The target is UPF0213 protein CPE1444 from Clostridium perfringens.

Target sequence: MNYVYILKCKDESLYTGWTNNLEKRIKAHNNGCGAKYTRGRGPVKLVYFEFFENKREAQSREYYIKKLTRNQKLQLISSKSIKEENYEKEINL

Starting antibody Fv, with its heavy (HC) and light (LC) chains each numbered sequentially: VH: QVQLVQSGAEVKKPGASVKVSCKASGYNFRLALTHWVRQAPGQGLEWMGYILAILGNTKYNEKFKGKATMTSDTSASTAYMELSSLRSDDTAVYYCARVLGHAHASDYWGQGTTVTVSS VL: DIVMTQSPSTLSASVGDRVTITCKASQSVGNYLAWYQQKPGKAPKLLISDATKLQSGVPSRFSGSGSGTEFTLTISSLQPDDFATYFCQQYSQLPLTFGQGTKLEIK

Co-folded model of the target and the binder:
């Protein structure tokens, strides 16, 4: 099972990641073993996630989300998903 | 196998409250969203909100803020929705549904709980 | 809120017919659209997710197409079990919204 997720750090910064085990990954981030970016910024809060059966789809989606601006990530987190047409236009640019 | 089993039908008087339960099995309840959807008699479907059990995070349709309260008991793999200050127009079938993550469809549904509000 | 409008509201058809139900969104929802089937007294059943992806266990006579603002559910050869009400739903943004439904009746 593949997850693409966004964590909100204690300092309000946003971290995007991919994992095959979301619960263990969140625990690792909170234990300082998840990523360099989140180390020292704990505790982290899971604020967004998507599920994919296909690993390649998850990795592609993670790459797309990582390129979003902070405002676009906040729109995604507030449940205003990025429209499919905007996604396609960004990839083509 | 994925299953959501809801509590039985309720008949209430105006001004009362009701708490509907939705017991999940066959999946990781903590990491799924549980959505609540209502259907008034002879009407379509209305999304009420969701809860993410691992953090207790909720999102409500603005229409139902102050009416509905969504909670969960992770140890029992059970989601709850409480409706307060019931009125006759709260009469509906209330469904819970599993959603695997944000921007996903509702792939498994509970059987529904009929709430009837009458004098 | 994104308004989902289905057409027709009621559709009469015979077993073996090809039927098409249309769903229009008031603004683009990308491919974040699902189709559900609901029979009287039963919960909705997911048929199609992400506009075109057939749910496991759903017969191949069901198909979905479209993106953005216009979507179509097609049943290629109608069976007796297919008489039900069909709903589209967008999950691009909150609040999530459903179409008003299309009742598919036996002619």
């Amino acid at each position: 099972m593949n997850y693409v997720y966004i964590l909100k750090c204690k300092d309000e910064s946003l971290y995007t990641g991919w994992t095959n085990n979301l619960e263990k990954r969140i625990k690792a981030h909170n234990n300082g073993c998840g990523a360099k970016y989140t180390r020292g910024r704990g505790p982290v809060k899971l604020v967004y996630f998507e599920f994919f059966e296909n690993k390649r789809e998850a990795q592609s989606r993670e790459y797309y989300i990582k390129k979003l601006t902070r405002n676009q990530k906040l729109q995604l987190i507030s449940s205003k998903s990025i429209k499919e047409e905007n996604y396609e236009k960004e990839i083509n640019l | 196998q994925v299953q959501l089993v809801q509590s039985g039908a309720e008949v209430k008087k105006p001004g009362a409250s009701v708490k509907v339960s939705c017991k999940a099995s066959g999946y990781n309840f903590r990491l799924a969203l549980t959505h609540w959807v209502r259907q008034a008699p002879g009407q379509g479907l209305e999304w009420m909100g969701y809860i993410l059990a691992i953090l207790g995070n909720t999102k409500y349709n603005e229409k139902f803020k102050g009416k509905a309260t969504m909670t969960s008991d992770t140890s029992a793999s059970t989601a709850y929705m409480e409706l307060s200050s019931l009125r006759s127009d709260d009469t509906a079938v209330y469904y819970c549904a599993r959603v695997l993550g944000h921007a996903h469809a509702s792939d498994y549904w509970g059987q529904g709980t009929t709430v009837t509000v009458s004098s | 809120d994104i308004v989902m409008t289905q057409s027709p509201s009621t559709l009469s058809a015979s077993v073996g017919d090809r039927v098409t139900i249309t769903c229009k969104a008031s603004q683009s929802v990308g491919n974040y659209l699902a189709w559900y089937q609901q029979k009287p007294g039963k919960a909705p059943k997911l048929l199609i997710s992400d506009a075109t992806k057939l749910q496991s266990g759903v017969p191949s006579r069901f198909s979905g197409s479209g993106s953005g603002t216009e979507f179509t559910l097609t049943i290629s050869s109608l069976q007796p079990d297919d008489f039900a009400t069909y709903f589209c739903q967008q999950y691009s943004q909150l609040p999530l919204t459903f179409g008003q439904g299309t009742k598919l009746e036996i002619k």

All structures and binding outcomes here are computer predictions, and none has been measured.

Trial 1 pairs HC L33→F with HC I54→L. HC L33, in CDR-H1, grazes target F49, and HC I54, in CDR-H2, rests against target E23. The pair is predicted to be beneficial and becomes the reference, the design that further mutations build on. The pose shifts, with HC F33 packed against target F49 and HC L54 still on target E23. The larger ring plausibly fills a gap, though this trial cannot separate the two mutations.

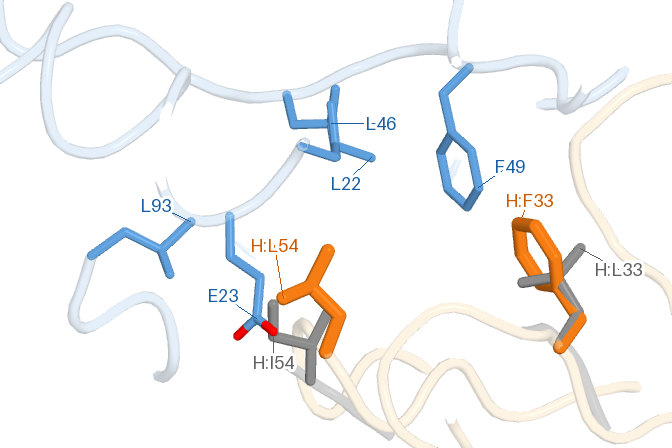
HC L33→F and I54→L near target E23, L46 and F49, with the old binder laid onto the new pose, old side chains gray, new ones orange and target residues blue. These views use one predicted model apiece and draw its polar contacts as dashes; the text goes by what most predictions agree on, which may be fewer bonds.

Trial 2 makes HC L100→G and HC H102→I in CDR-H3. The leucine contacts target F51, while the histidine lies against target Y48, F49 and K80 and hydrogen-bonds to the F49 backbone through both main chain and side chain. The prediction is strongly deleterious. No reliable pose emerges, perhaps because a hydrophobic contact and a polar anchor disappear together.

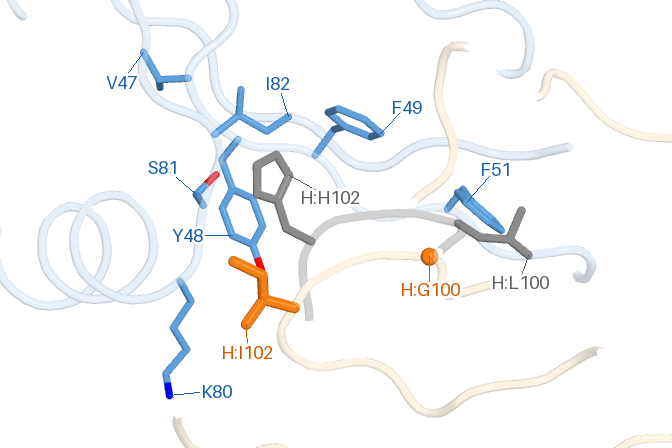
HC L100→G and H102→I beside target Y48, F49, F51 and K80.

Trial 3 combines HC Y50→D in CDR-H2 with HC H104→Y in CDR-H3. The original tyrosine only brushes target K80, and the histidine packs against target E50 and hydrogen-bonds to the target F51 backbone. Together they are predicted to be strongly deleterious. The binder has no dependable placement, and either the new charge or the bulkier ring could be responsible.

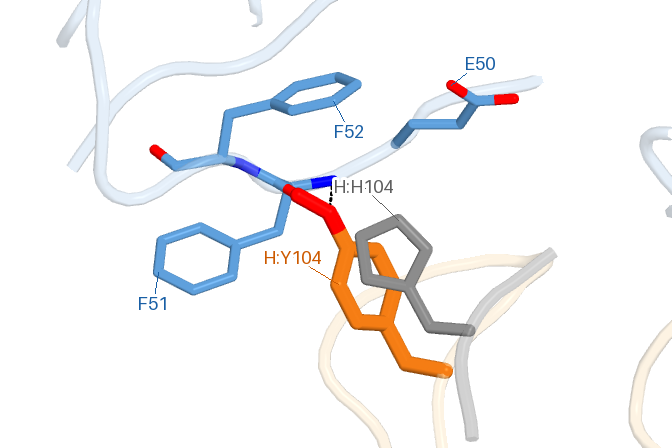
HC H104→Y beside target E50, F51 and F52.

Trial 4 is HC L54→R, replacing a leucine that leans on target E23. It is predicted to be deleterious. The arginine forms a salt bridge with target E23 and reaches target Y87, but HC R30 trades its own E23 bridge for one with target E90, and HC L31 loses its E23 contact. The new charge seems to displace an existing partner.

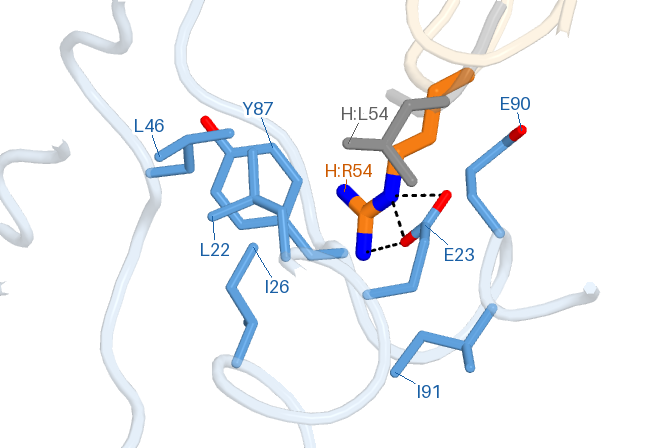
HC L54→R among target E23, Y87 and E90.

Trial 5 introduces HC L31→Y in CDR-H1 and HC A103→W in CDR-H3. The leucine touches target Y3 and E23, and the alanine touches target K80. A strongly deleterious effect is predicted. No convincing complex forms, possibly because one or both aromatic rings are too large for their sites.

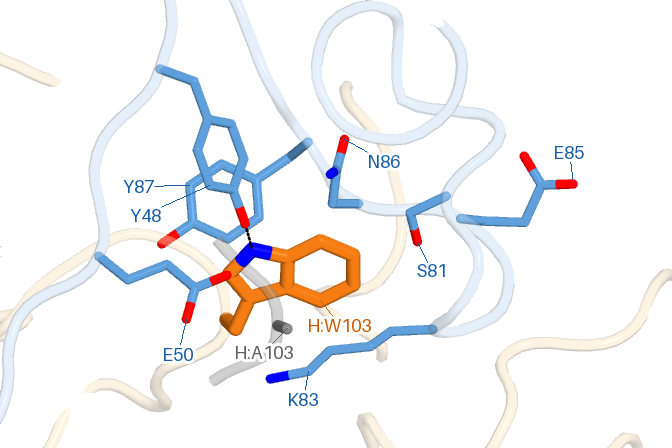
HC A103→W with target Y48, E50, S81 and K83.

Trial 6, HC L55→A, trims a CDR-H2 leucine that sits against target I91. The mutation is predicted to be neutral and is not kept. The alanine has no lasting contact, and the shifted pose loses some packing while adding others, along with a hydrogen bond from HC N28 to target E23. This leucine appears dispensable.

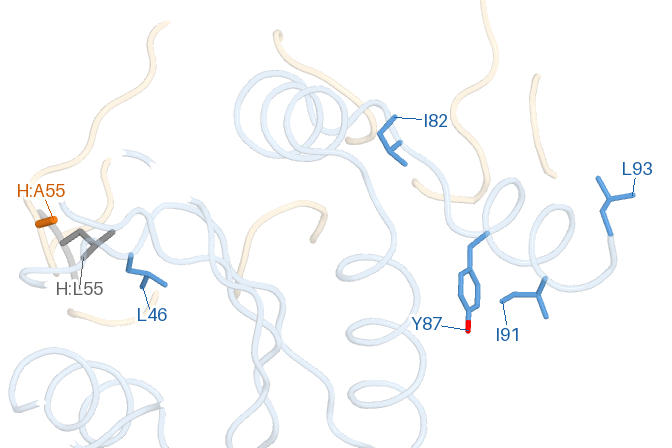
HC L55→A near target L46, I82 and I91.

Trial 7 tests HC Y50→M with HC A103→E. The tyrosine skims target K80, and the alanine packs against it. The combination is predicted to be deleterious. The methionine makes only faint contacts, while the glutamate hydrogen-bonds to target Y48 and forms salt bridges with target R61 and K80. However, it also lies close to the negative target E50, and HC H102 loses its packing on target F49. These costs may outweigh the bridges, although the methionine's share is unknown.

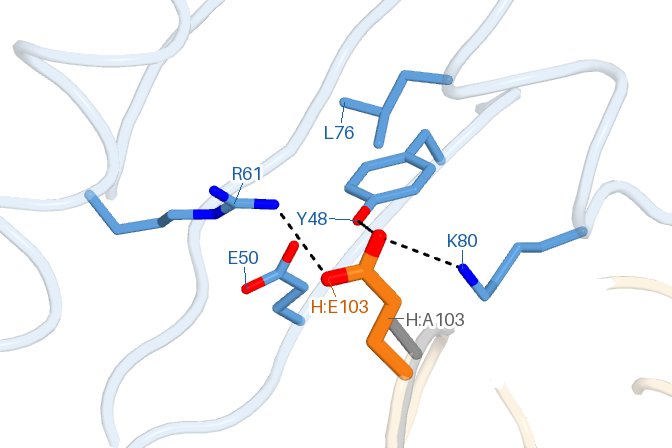
HC A103→E among target Y48, E50, R61 and K80.

Trial 8 joins the reversion HC F33→L to HC L55→A, changing residues that contact target F49 and I91, respectively. The prediction is probably deleterious. In a shifted pose, HC L33 still meets target F49, and HC A55 just reaches target L46. Since the alanine alone is neutral, this tentatively favors an aromatic ring at HC position 33.

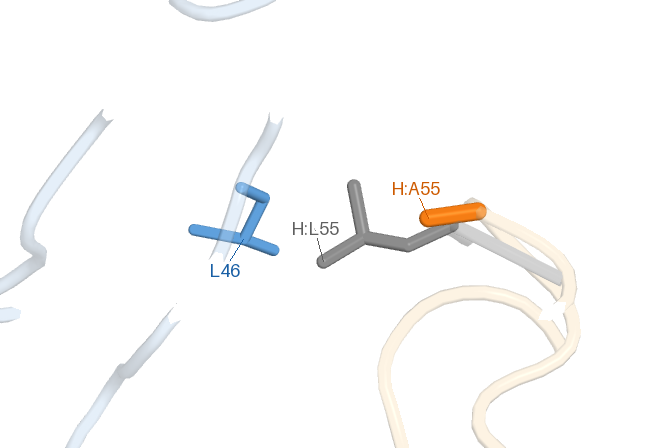
HC L55→A near target L46, with the old binder laid onto the new pose.

Trial 9 makes HC H102→M alone, replacing the histidine that contacts target Y48, F49 and K80 and bonds to the F49 backbone. This is predicted to be strongly deleterious. No trustworthy pose remains. Methionine, like the earlier isoleucine, offers hydrophobic bulk but lacks the flat ring and its hydrogen-bonding nitrogens, which this site probably needs.

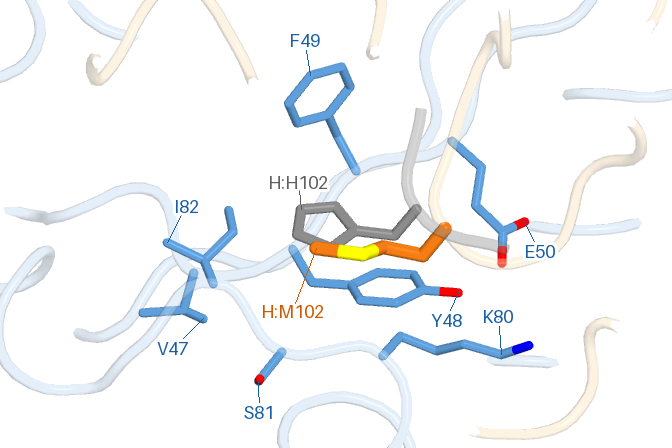
HC H102→M beside target Y48, F49 and K80.

Trial 10 alters CDR-H1 with HC R30→Y and HC F33→V. The arginine forms a salt bridge with target E23, and the phenylalanine covers target F49. The predicted effect is strongly deleterious. The binder cannot be placed with confidence, which may reflect the lost charge pair, the smaller hydrophobic side chain, or both.

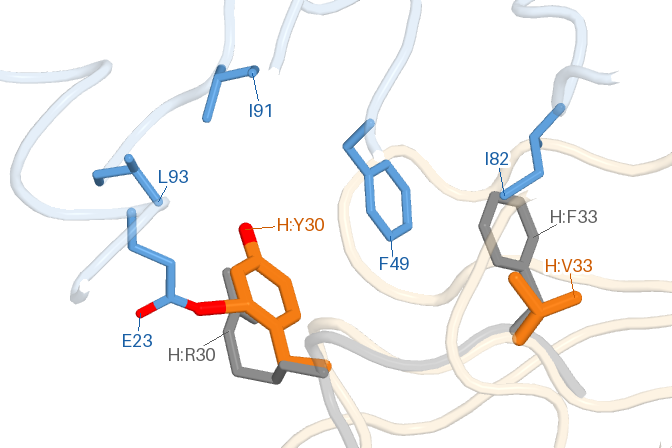
HC R30→Y and F33→V with target E23 and F49.

Trial 11 is HC N57→E, at a CDR-H2 asparagine in marginal contact with target E90. It is predicted to be beneficial and joins the reference. The glutamate has no steady partner, but the pose moves and HC L54 gains packing against target F49. The benefit may be indirect, as the glutamate's own contacts do not explain it.

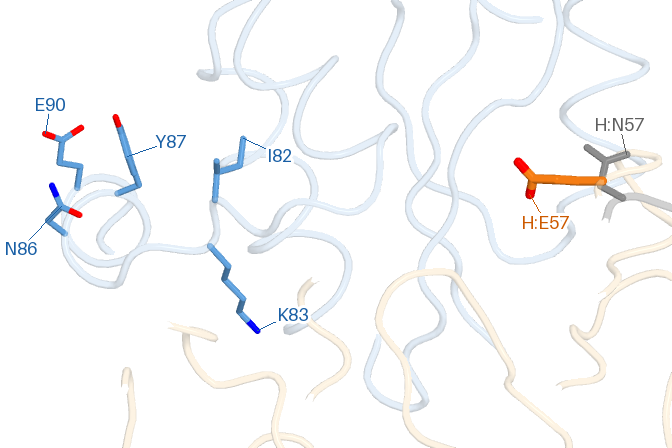
HC N57→E near target K83, Y87 and E90.

Trial 12, HC L31→E, replaces a leucine lying against target E23. Compared with the updated reference, it is predicted to be deleterious. The glutamate hydrogen-bonds to target Y3 and the backbone of target L22 and E23, but its charge sits near that of E23. The shifted pose also separates HC L54 from target F49 and LC Y32 from target R61. Repulsion and these losses likely outweigh the new bonds.

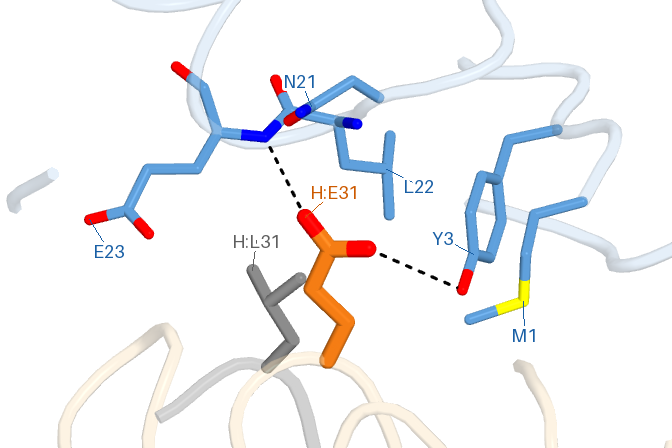
HC L31→E beside target Y3, L22 and E23.

Trial 13 couples HC L31→E with HC H104→N. The leucine contacts target E23, and the histidine contacts target E50 and F51, bonding to the F51 backbone. The pair is predicted to be neutral, so the reference stands. The glutamate again lies near target E23, while the asparagine keeps both the packing and the backbone bond at target F51. Because the glutamate alone is deleterious, the asparagine appears to compensate.

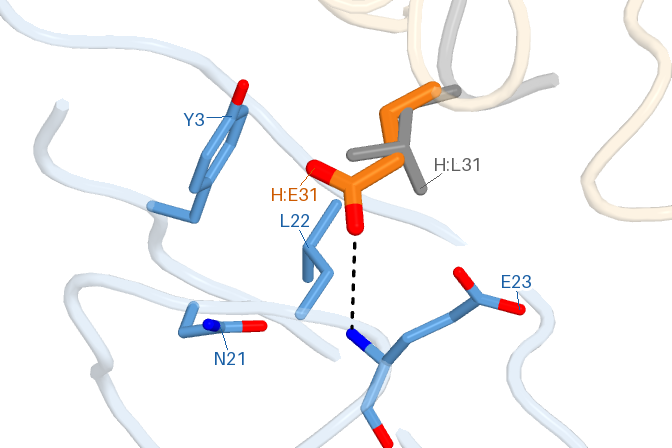
HC L31→E with target Y3, N21, L22 and E23.

Trial 14 makes HC H102→P and HC H104→V, at the histidines that hydrogen-bond to the backbone of target F49 and F51. The prediction is strongly deleterious. No credible binding mode is found. Proline has no backbone NH, and neither new side chain can hydrogen-bond, so the pairing with this target strand probably breaks down.

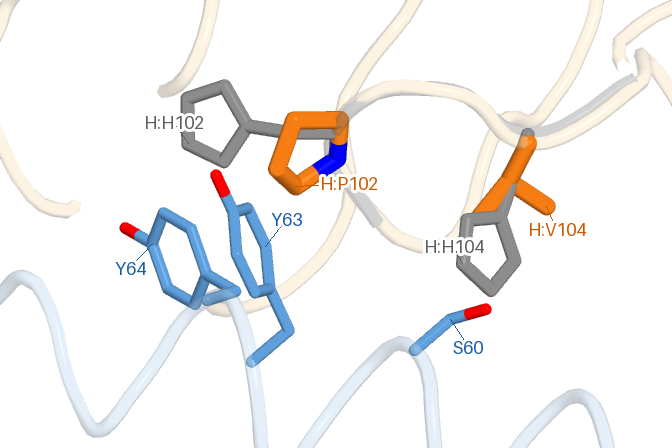
HC H102→P and H104→V with target S60, Y63 and Y64, the old binder laid onto the new pose.

Trial 15 pairs HC H104→N with LC Q93→I in CDR-L3. The histidine engages target E50 and F51, and the glutamine rests on target K80. The pair is predicted to be beneficial, and both mutations enter the reference. In the adjusted pose, HC N104 holds target F51 and its backbone, HC A103 gains packing on target E50, and LC I93 only grazes target S79. Trial 13 suggests that the compact amide helps, but the isoleucine's contribution is unresolved.

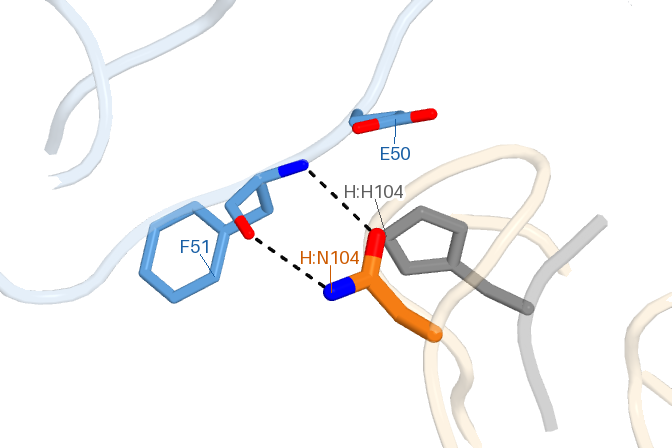
HC H104→N beside target E50 and F51.

Trial 16, HC E57→Q, removes the charge from a residue with no stable target contact. A neutral effect is predicted, and the glutamate stays. The glutamine lightly touches target E84 and Y87, and the shifted pose brings HC R30 to target E90 and N92. Negative charge therefore seems unnecessary at HC position 57.

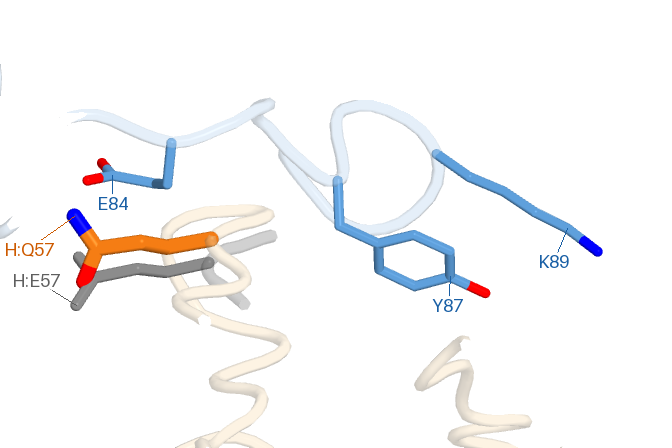
HC E57→Q near target E84, Y87 and K89.

Trial 17 combines HC N104→L with LC P95→T in CDR-L3. The asparagine packs against target F51 and bonds to its backbone, while the proline has no regular target contact. The result is predicted to be strongly deleterious. The pose shifts, the leucine scarcely reaches target F51, the threonine finds no partner, and HC A103 leaves target E50. The missing hydrogen bond is a likely cause, though removing the proline could also loosen its loop.

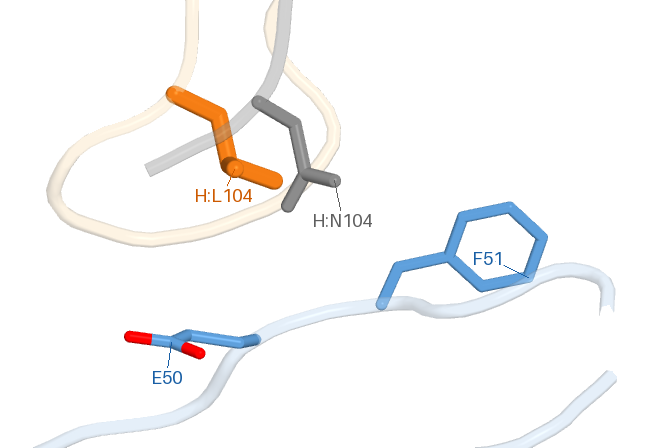
HC N104→L beside target E50 and F51.

Trial 18 changes CDR-L3 through LC S92→H and LC L94→D. The serine brushes target S79 and K80, and the leucine lies on target K80 and S81. The pair is predicted to be neutral and is not adopted. In a shifted pose, the histidine's backbone hydrogen-bonds to target S79, while the aspartate contacts S79 and forms a salt bridge with target K80. Polar contacts seem to replace the leucine's packing without net gain.

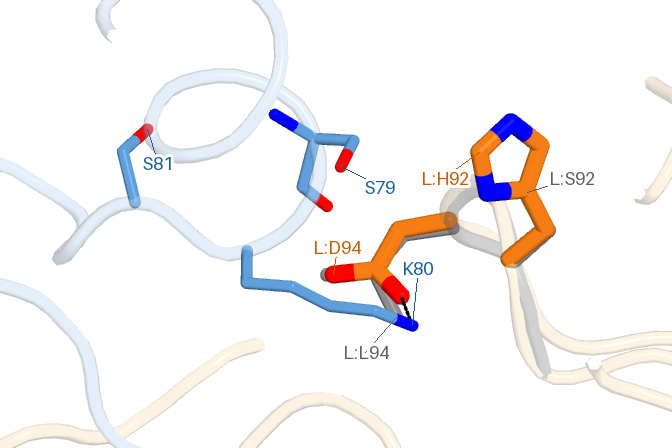
LC S92→H and L94→D along target S79, K80 and S81.

The best design overall comes from trial 15 and carries HC L33→F, HC I54→L, HC N57→E, HC H104→N and LC Q93→I. Its predicted binding is far better than that of the starting design, with moderate confidence in the modelled interface.

Final sequence: VH: QVQLVQSGAEVKKPGASVKVSCKASGYNFRLAFTHWVRQAPGQGLEWMGYILALLGETKYNEKFKGKATMTSDTSASTAYMELSSLRSDDTAVYYCARVLGHANASDYWGQGTTVTVSS VL: DIVMTQSPSTLSASVGDRVTITCKASQSVGNYLAWYQQKPGKAPKLLISDATKLQSGVPSRFSGSGSGTEFTLTISSLQPDDFATYFCQQYSILPLTFGQGTKLEIK

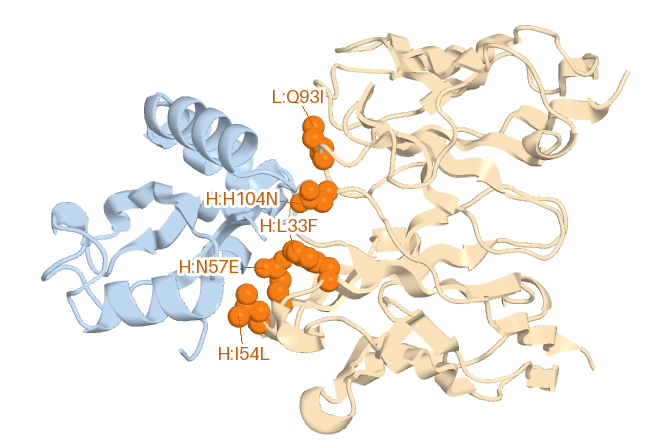
The whole final complex, with the target pale blue, the binder pale orange and the side chains that differ from the start as orange spheres.

The predictions favor a binder whose CDR-H3 hydrogen-bonds to the backbone of the target strand from Y48 to F51. Histidine at HC 102 has the clearest support, and HC 104 suits a compact hydrogen-bonding residue, probably asparagine more than histidine. Around these bonds they favor hydrophobic cover, with HC F33, HC L52 and HC L54 on target F49 and HC L100 on target F51. Target E23 is best served by a salt bridge from HC R30, flanked by leucines at HC 31 and 54. The final model also has LC Y32 bonding to target R61 and LC K53 pairing with target E57, though neither is tested by mutation.

There is latitude at HC 55 and at LC 92 and 94, and glutamate and glutamine do about equally well at HC 57. The predictions disfavor replacing HC H102, or placing an acid at HC 31 or a competing arginine at HC 54 beside target E23. On the weaker evidence of paired mutations, they also disfavor a hydrophobic or bulky residue at HC 104 and a large or acidic one in place of HC A103. Added salt bridges bring no predicted gain when they come at the cost of these established contacts.